Substitutions in a minibinder against ribosomal protein L22

The target is 50S ribosomal protein L22 from a Chloroflexota bacterium: MKIIDIDQKEMIAASKRGRARSAETQQLINVIKNLGRKSAKAVIIESGVTAAKIRSRLTYAAKLAGKRLKIAVRDDRVMFAIAPRKRRQ

The starting design is a 90-residue minibinder: HRERERERERERRAQQYAEYVLEEAKEVARNPGDPEARERYRFAGREALALMPELLGIVRRIEREGPSEELRREARRVIREAARERLRRQ

This is the structural model for those sequences.
Amino acid sequence: MKIIDIDQKEMIAASKRGRARSAETQQLINVIKNLGRKSAKAVIIESGVTAAKIRSRLTYAAKLAGKRLKIAVRDDRVMFAIAPRKRRQ
Amino acid sequence: HRERERERERERRAQQYAEYVLEEAKEVARNPGDPEARERYRFAGREALALMPELLGIVRRIEREGPSEELRREARRVIREAARERLRRQ
């Protein structure tokens, strides 16, 4: 068993990082909040990542952003836009 | 009919969130010390159960056994049966 000394500030920062929202999630939230009603964006599906994983991450970020997304998967990308508001008539 | 269309949408959404539960369970297993992965898993589970409480057993099995193709298939079956049962009661 190897025990080393560490800085107390480092320990405190690590504890806070364990509760902090990831940079990826915050980036998605910002993108979604700034998404116009007539705009669409896409996440490129990179090696080792499934479309289902990307859809789940987008849905989670949309919940945090207070938005509802329309999401479609095509070829090498997951496309998303603000979901149309259902009209009451 | 509007009631049939609402139930079809509920079923579709339940299928989606069940899939998310399975995907996020994989991430929790790969990154057990990542609190965000666990939070995403809990979010997906809450949404799935809100849509289809009948999924409780599947979610508990995923927690005990981990995600699997068998559990994915069983979740789809449970959701379809629950949706059909609701329509029979209409």

The target site comprises a helical stretch (A52, K53, R55, S56, R57, T59, Y60, K63), neighbouring T50, and a largely loop segment from R17 to T25. The binder meets it with helices 1 and 2. All structures, and all judgments of whether binding rises, falls or holds, are computed rather than measured. Each trial makes substitutions in the working design, the best binder so far.

Trial 1. E9Q/E24V alters helix 1, where E9 grazes target R68 and E24 hydrogen-bonds to target S56 and forms a salt bridge with R57. With this pair, the binder likely ranks far below the working design. No reliable pose emerges. Valine can make neither polar bond, a plausible cause.

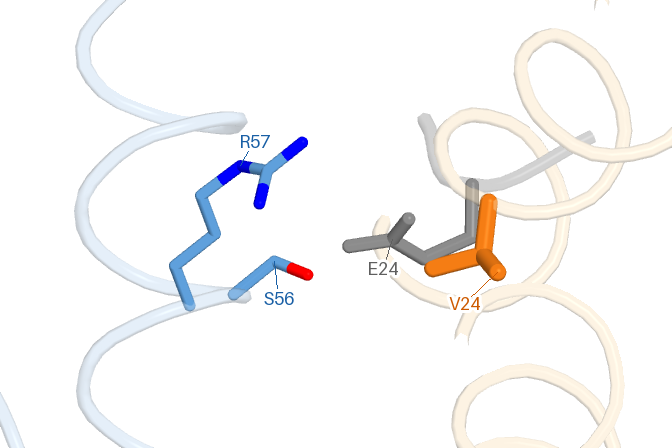
E24V near target S56 and R57, with the old side chain gray, the new one orange and target residues blue. In every panel, a dashed line is a polar contact in that particular model; a bond that most other predictions lack is treated as absent in the text.

Trial 2. E24S/F43E changes E24 again, along with helix 2 residue F43, which rests against target T59, Y60 and K63. Our model suggests that the pair severely hinders recognition. The binder cannot be placed with confidence. Serine lacks the charge to pair with target R57, and glutamate probably replaces an aromatic packing surface poorly.

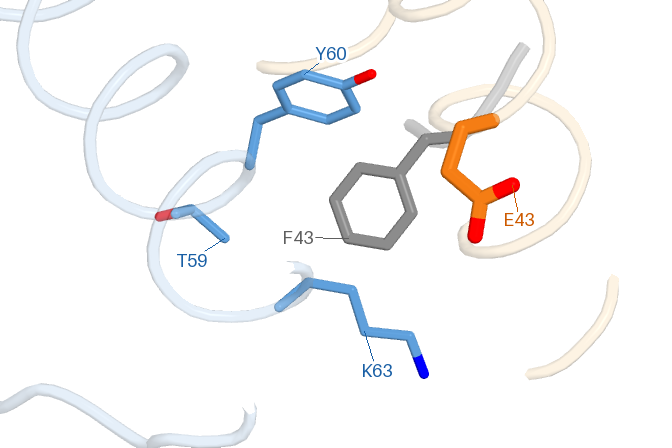
F43E with target T59, Y60 and K63, the variant laid onto the earlier pose.

Trial 3. A18F/Y20E replaces A18, which has no stable target contact, and Y20, which lies against target R55, S56 and T59. The predicted effect is an improvement, and both substitutions are carried forward. E20 packs against target A52, R55 and S56 and forms a salt bridge with R55, although binder Y17 leaves target T59. The new charge pair is the likely benefit, but F18, still without steady contact, could contribute indirectly.

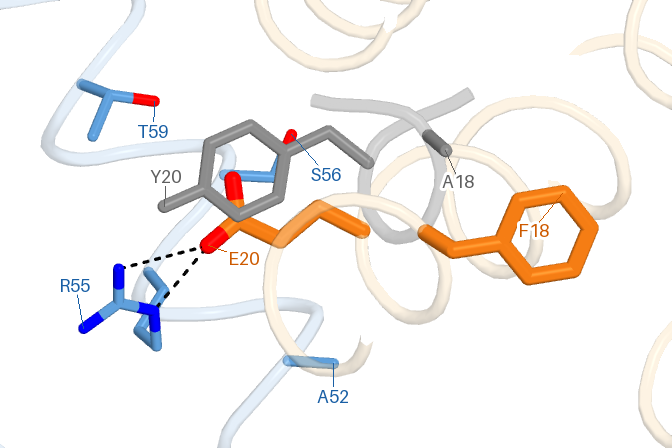
Y20E and A18F with target A52, R55, S56 and T59.

Trial 4. E19K/E39Q changes E19, which brushes target A52, and E39, which packs against and hydrogen-bonds to target Y60. The pair is expected to weaken binding. Both new residues keep those contacts, while binder E20 loses its packing on target A52 and E23 on T50. Making the binder more positive may be unfavorable opposite so basic a site.

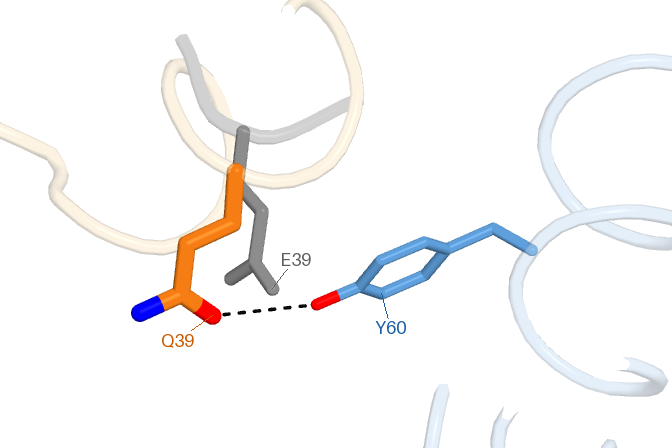
E39Q beside target Y60.

Trial 5. E39Y/F43A replaces two residues that contact target Y60. With these substitutions, the binder likely falls well below the working design. The predicted pose is unreliable. Alanine removes the ring at position 43, and a tyrosine one helical turn away apparently cannot compensate.

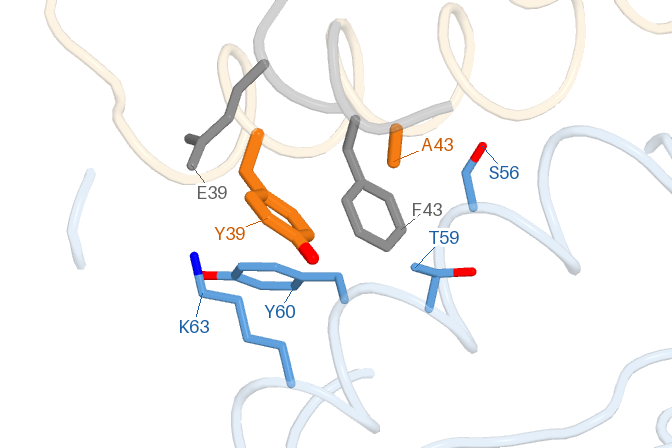
F43A and E39Y with target S56, T59, Y60 and K63.

Trial 6. E36R/F43M alters F43 and E36, which hydrogen-bonds to target T25 and to the side chain and backbone of S22, and packs against R21, S22 and Y60. Our model suggests greatly impaired recognition, with no dependable pose. Arginine cannot accept hydrogen bonds as a carboxylate does, and flexible methionine may be a poor substitute for a flat ring.

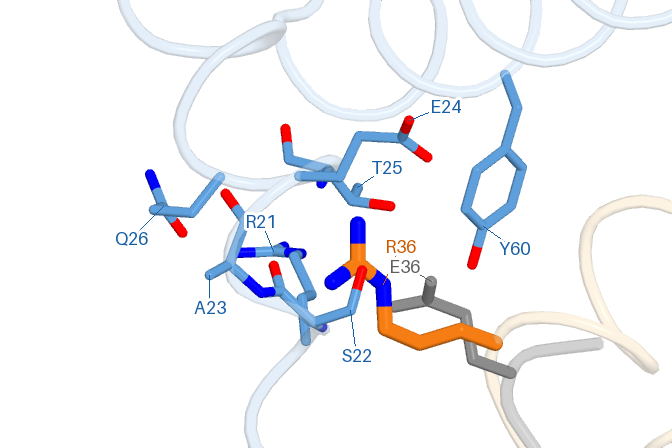
E36R with target R21 through Q26 and Y60, the variant laid onto the earlier pose.

Trial 7. E20G/E39R replaces the glutamates that engage target R55 and Y60. A large impairment is probable. The binder shifts: G20 only skims target A52 and S56, R39 hardly reaches Y60, and binder E23 loses its hydrogen bond to target T50. The lost polar bonds probably matter, and glycine may also destabilize helix 1.

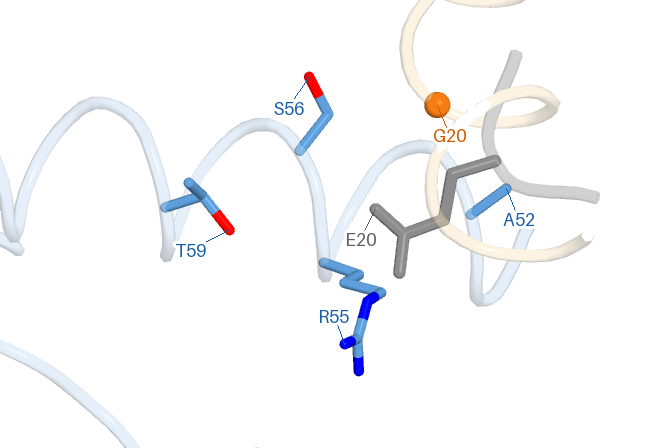
E20G with target A52, R55, S56 and T59.

Trial 8. E20F/E36D changes the partner of target R55 and the residue bonded to target S22 and T25. It is expected to weaken binding substantially. F20 packs much as the original tyrosine did, with no salt bridge, and binder E24 loses its bridge to target R57. The shorter D36 keeps its hydrogen bonds but no longer packs against target R21 or Y60. Lost charge pairing and reduced reach may both count.

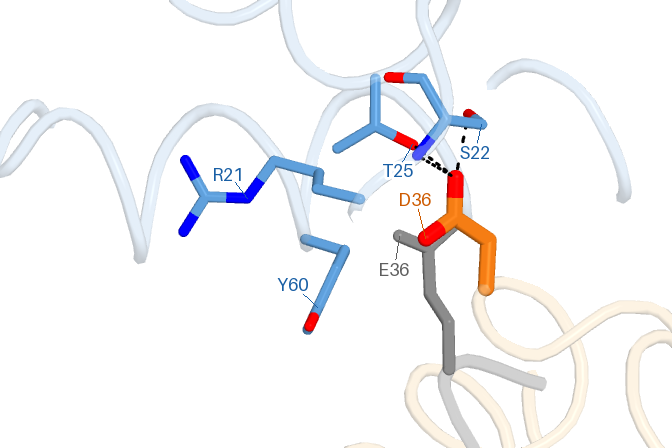
E36D with target R21, S22, T25 and Y60.

Trial 9. E24K/R46N alters E24, the partner of target S56 and R57, and R46, which lacks a steady contact. The variant likely ranks far below the working design. No credible pose is found. Lysine would face target R57 with a like charge, so repulsion is a reasonable explanation.

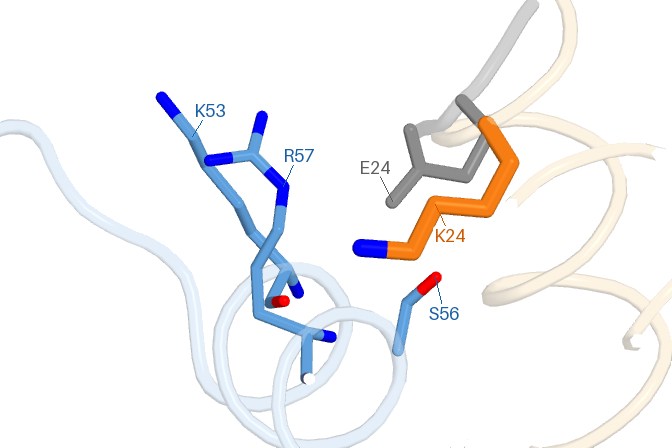
E24K with target K53, S56 and R57, the variant laid onto the earlier pose.

Trial 10. E24Q/E39A replaces glutamates that hydrogen-bond to target S56 and Y60, respectively. Our model suggests that this strongly hinders recognition. Q24 retains the S56 bond but not the salt bridge to target R57, and A39 touches Y60 without bonding to it. Charge may matter at position 24, although the loss at 39 confounds that reading.

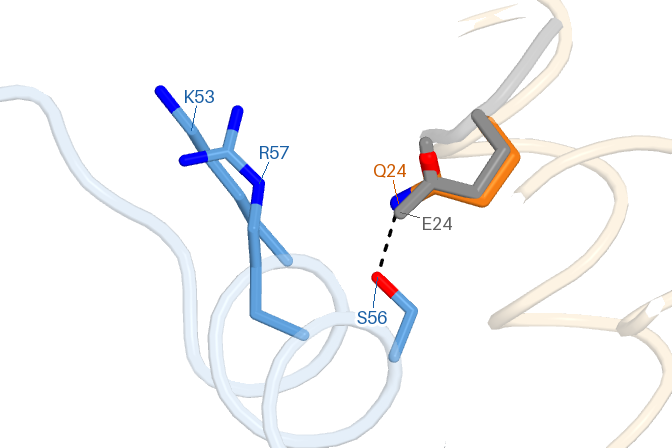
E24Q with target K53, S56 and R57.

Trial 11. E19D/E20F changes E19, marginally in contact with target A52, and E20, paired with target R55. The result is a probable impairment. D19 makes no lasting contact, and F20 again trades the salt bridge for aromatic packing. The predicted loss is smaller than in trial 8, hinting that E36D carried its own cost there.

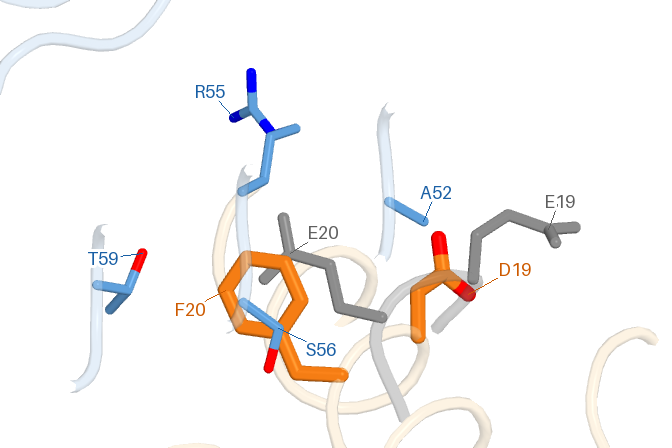
E20F and E19D with target A52, R55, S56 and T59.

Trial 12. E23K/E36K alters E23, which hydrogen-bonds to target T50 and packs against T50, A52 and K53, and E36, which holds the target loop at S22. Much weaker binding is expected, and the pose becomes uncertain. The lysines would sit near target K53 and R21, probably adding repulsion while removing hydrogen-bond acceptors.

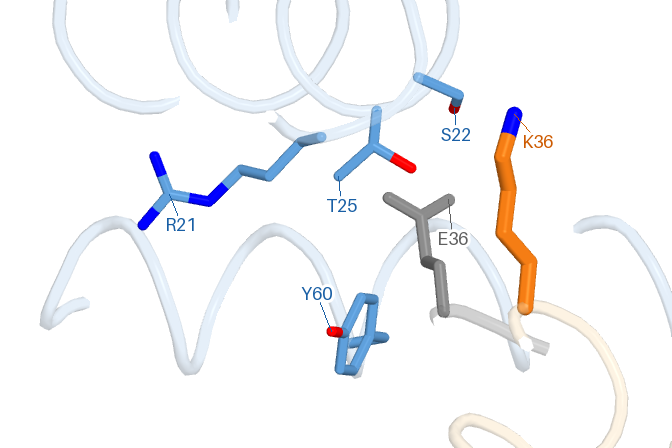
E36K with target R21, S22, T25 and Y60, the variant laid onto the earlier pose.

Trial 13. A44Q/M52A replaces A44, which just reaches target S56, and M52, a loop residue with no consistent target contact. With this pair, the binder likely ranks above the working design, and both are adopted. Q44 packs against target S56 and hydrogen-bonds to its backbone, its side chain and T59. The longer amide appears to reach polar groups that alanine left unused. Binder A52 gains no contact, and its share is unknown.

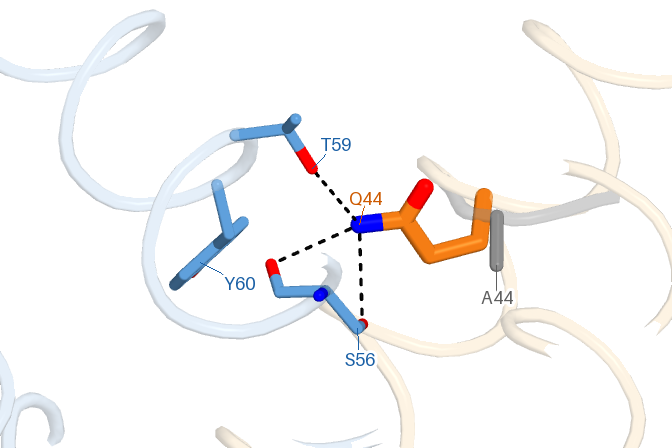
A44Q with target S56, T59 and Y60.

Trial 14. E24A/F43L changes the residues engaging target S56 and R57 and target T59, Y60 and K63, respectively. Our model suggests far poorer recognition, without a trustworthy pose. Leucine preserves hydrophobicity but not ring shape, and alanine forfeits the polar bonds; either could be responsible.

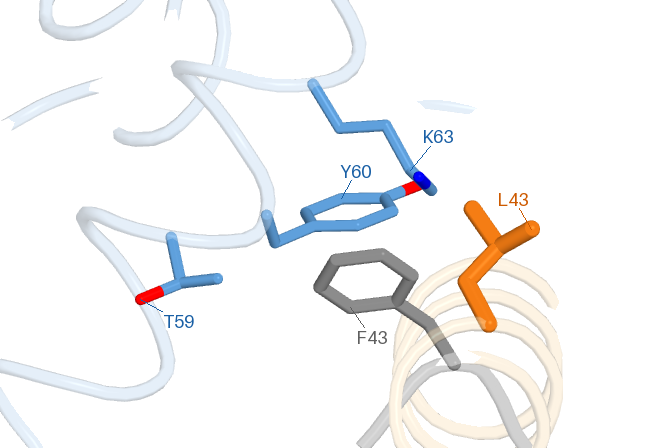
F43L with target T59, Y60 and K63.

Trial 15. Q16E/V21L alters Q16, which lightly touches target R55, and V21, which makes no steady contact. An improvement is probable, and both enter the working design. E16 packs against target R55, binder Y17 returns to target T59, and E20 gains a hydrogen bond to T59. Binder E27, however, loses its salt bridges to target K53 and R57. Added negative charge near R55 may help, and L21 may adjust the binder's internal packing.

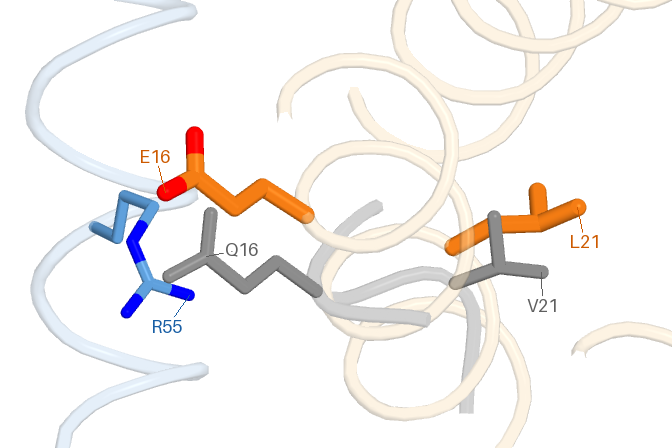
Q16E and V21L with target R55.

Trial 16. E20V/P35V replaces E20, now bonded to target R55 and T59, and P35, which rests on target G18. Binding is expected to weaken. V20 packs only against target A52, V35 grazes R19, and binder E16 and Y17 lose their packing. A short nonpolar residue at 20 seems unable to hold this part of helix 1 against the target.

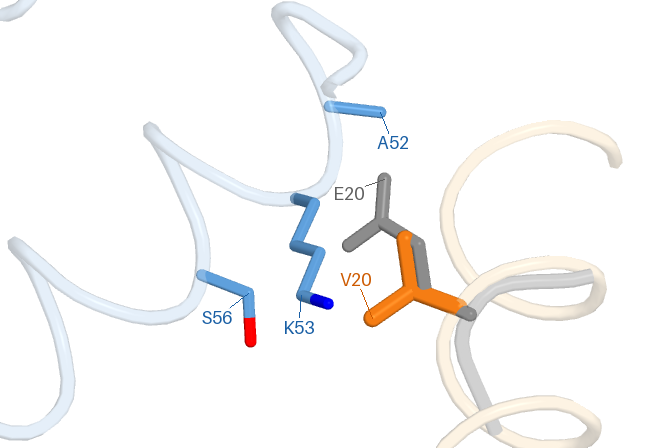
E20V with target A52, K53 and S56, the old binder laid onto the new pose.

Trial 17. E23L/R46K changes E23, which packs against target A52 and K53, and R46, now close to the like-charged target K63. The variant likely ranks far below the working design. L23 keeps the packing, K46 has no stable contact, and binder E24 loses its packing on target S56. These modest changes do not explain so large a drop, though lost negative charge near target K53 may contribute.

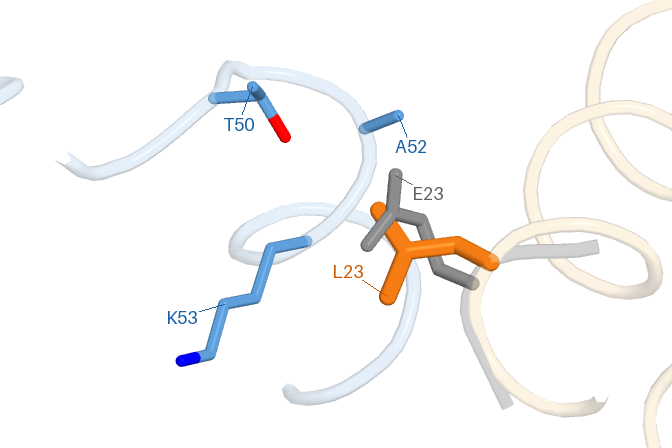
E23L with target T50, A52 and K53.

Trial 18. E23Y/F43V replaces E23, beside target A52 and K53, and F43, against target T59, Y60 and K63. Our model suggests sharply reduced recognition. Y23 retains only K53, V43 loses T59, and binder Q44 loses its bonds to target T59 and the S56 backbone. Salt bridges from binder E27 to target R57 and from E47 to K63 apparently fail to offset the disruption.

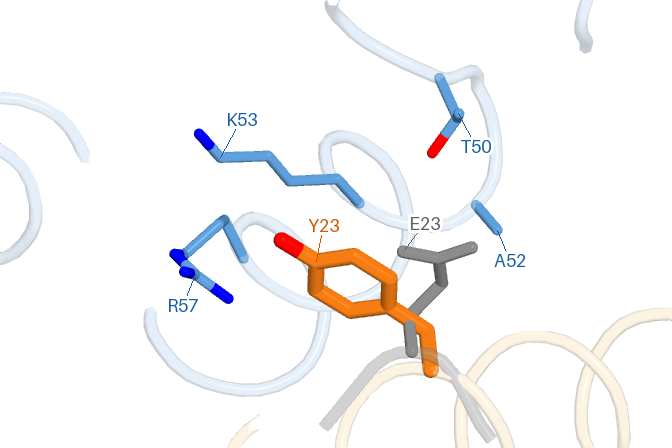
E23Y with target T50, A52, K53 and R57.

The best design carries Q16E/A18F/Y20E/V21L/A44Q/M52A and is predicted to bind far better than the start, with a confidently modelled interface. Its sequence is: HRERERERERERRAQEYFEELLEEAKEVARNPGDPEARERYRFQGREALALAPELLGIVRRIEREGPSEELRREARRVIREAARERLRRQ

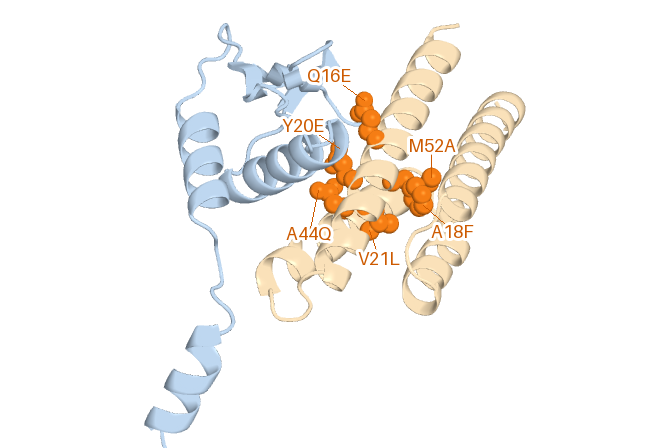
The final complex, with the target pale blue, the binder pale orange and side chains that differ from the start as orange spheres.

The predictions favor an acidic binder face with closely fitted polar and aromatic contacts, although paired substitutions leave individual contributions uncertain. On helix 1, they favor glutamate at 16 and 20 beside target R55, at 23 near K53, and at 24 for S56 and R57. On helix 2, they favor glutamate at 36 for target S22 and T25, glutamate at 39 for Y60, phenylalanine at 43 across T59, Y60 and K63, and glutamine at 44 for S56 and T59. They disfavor neutralizing or reversing these acidic residues, shortening the side chain at 36, and replacing the ring at 43 with a small, aliphatic or charged group.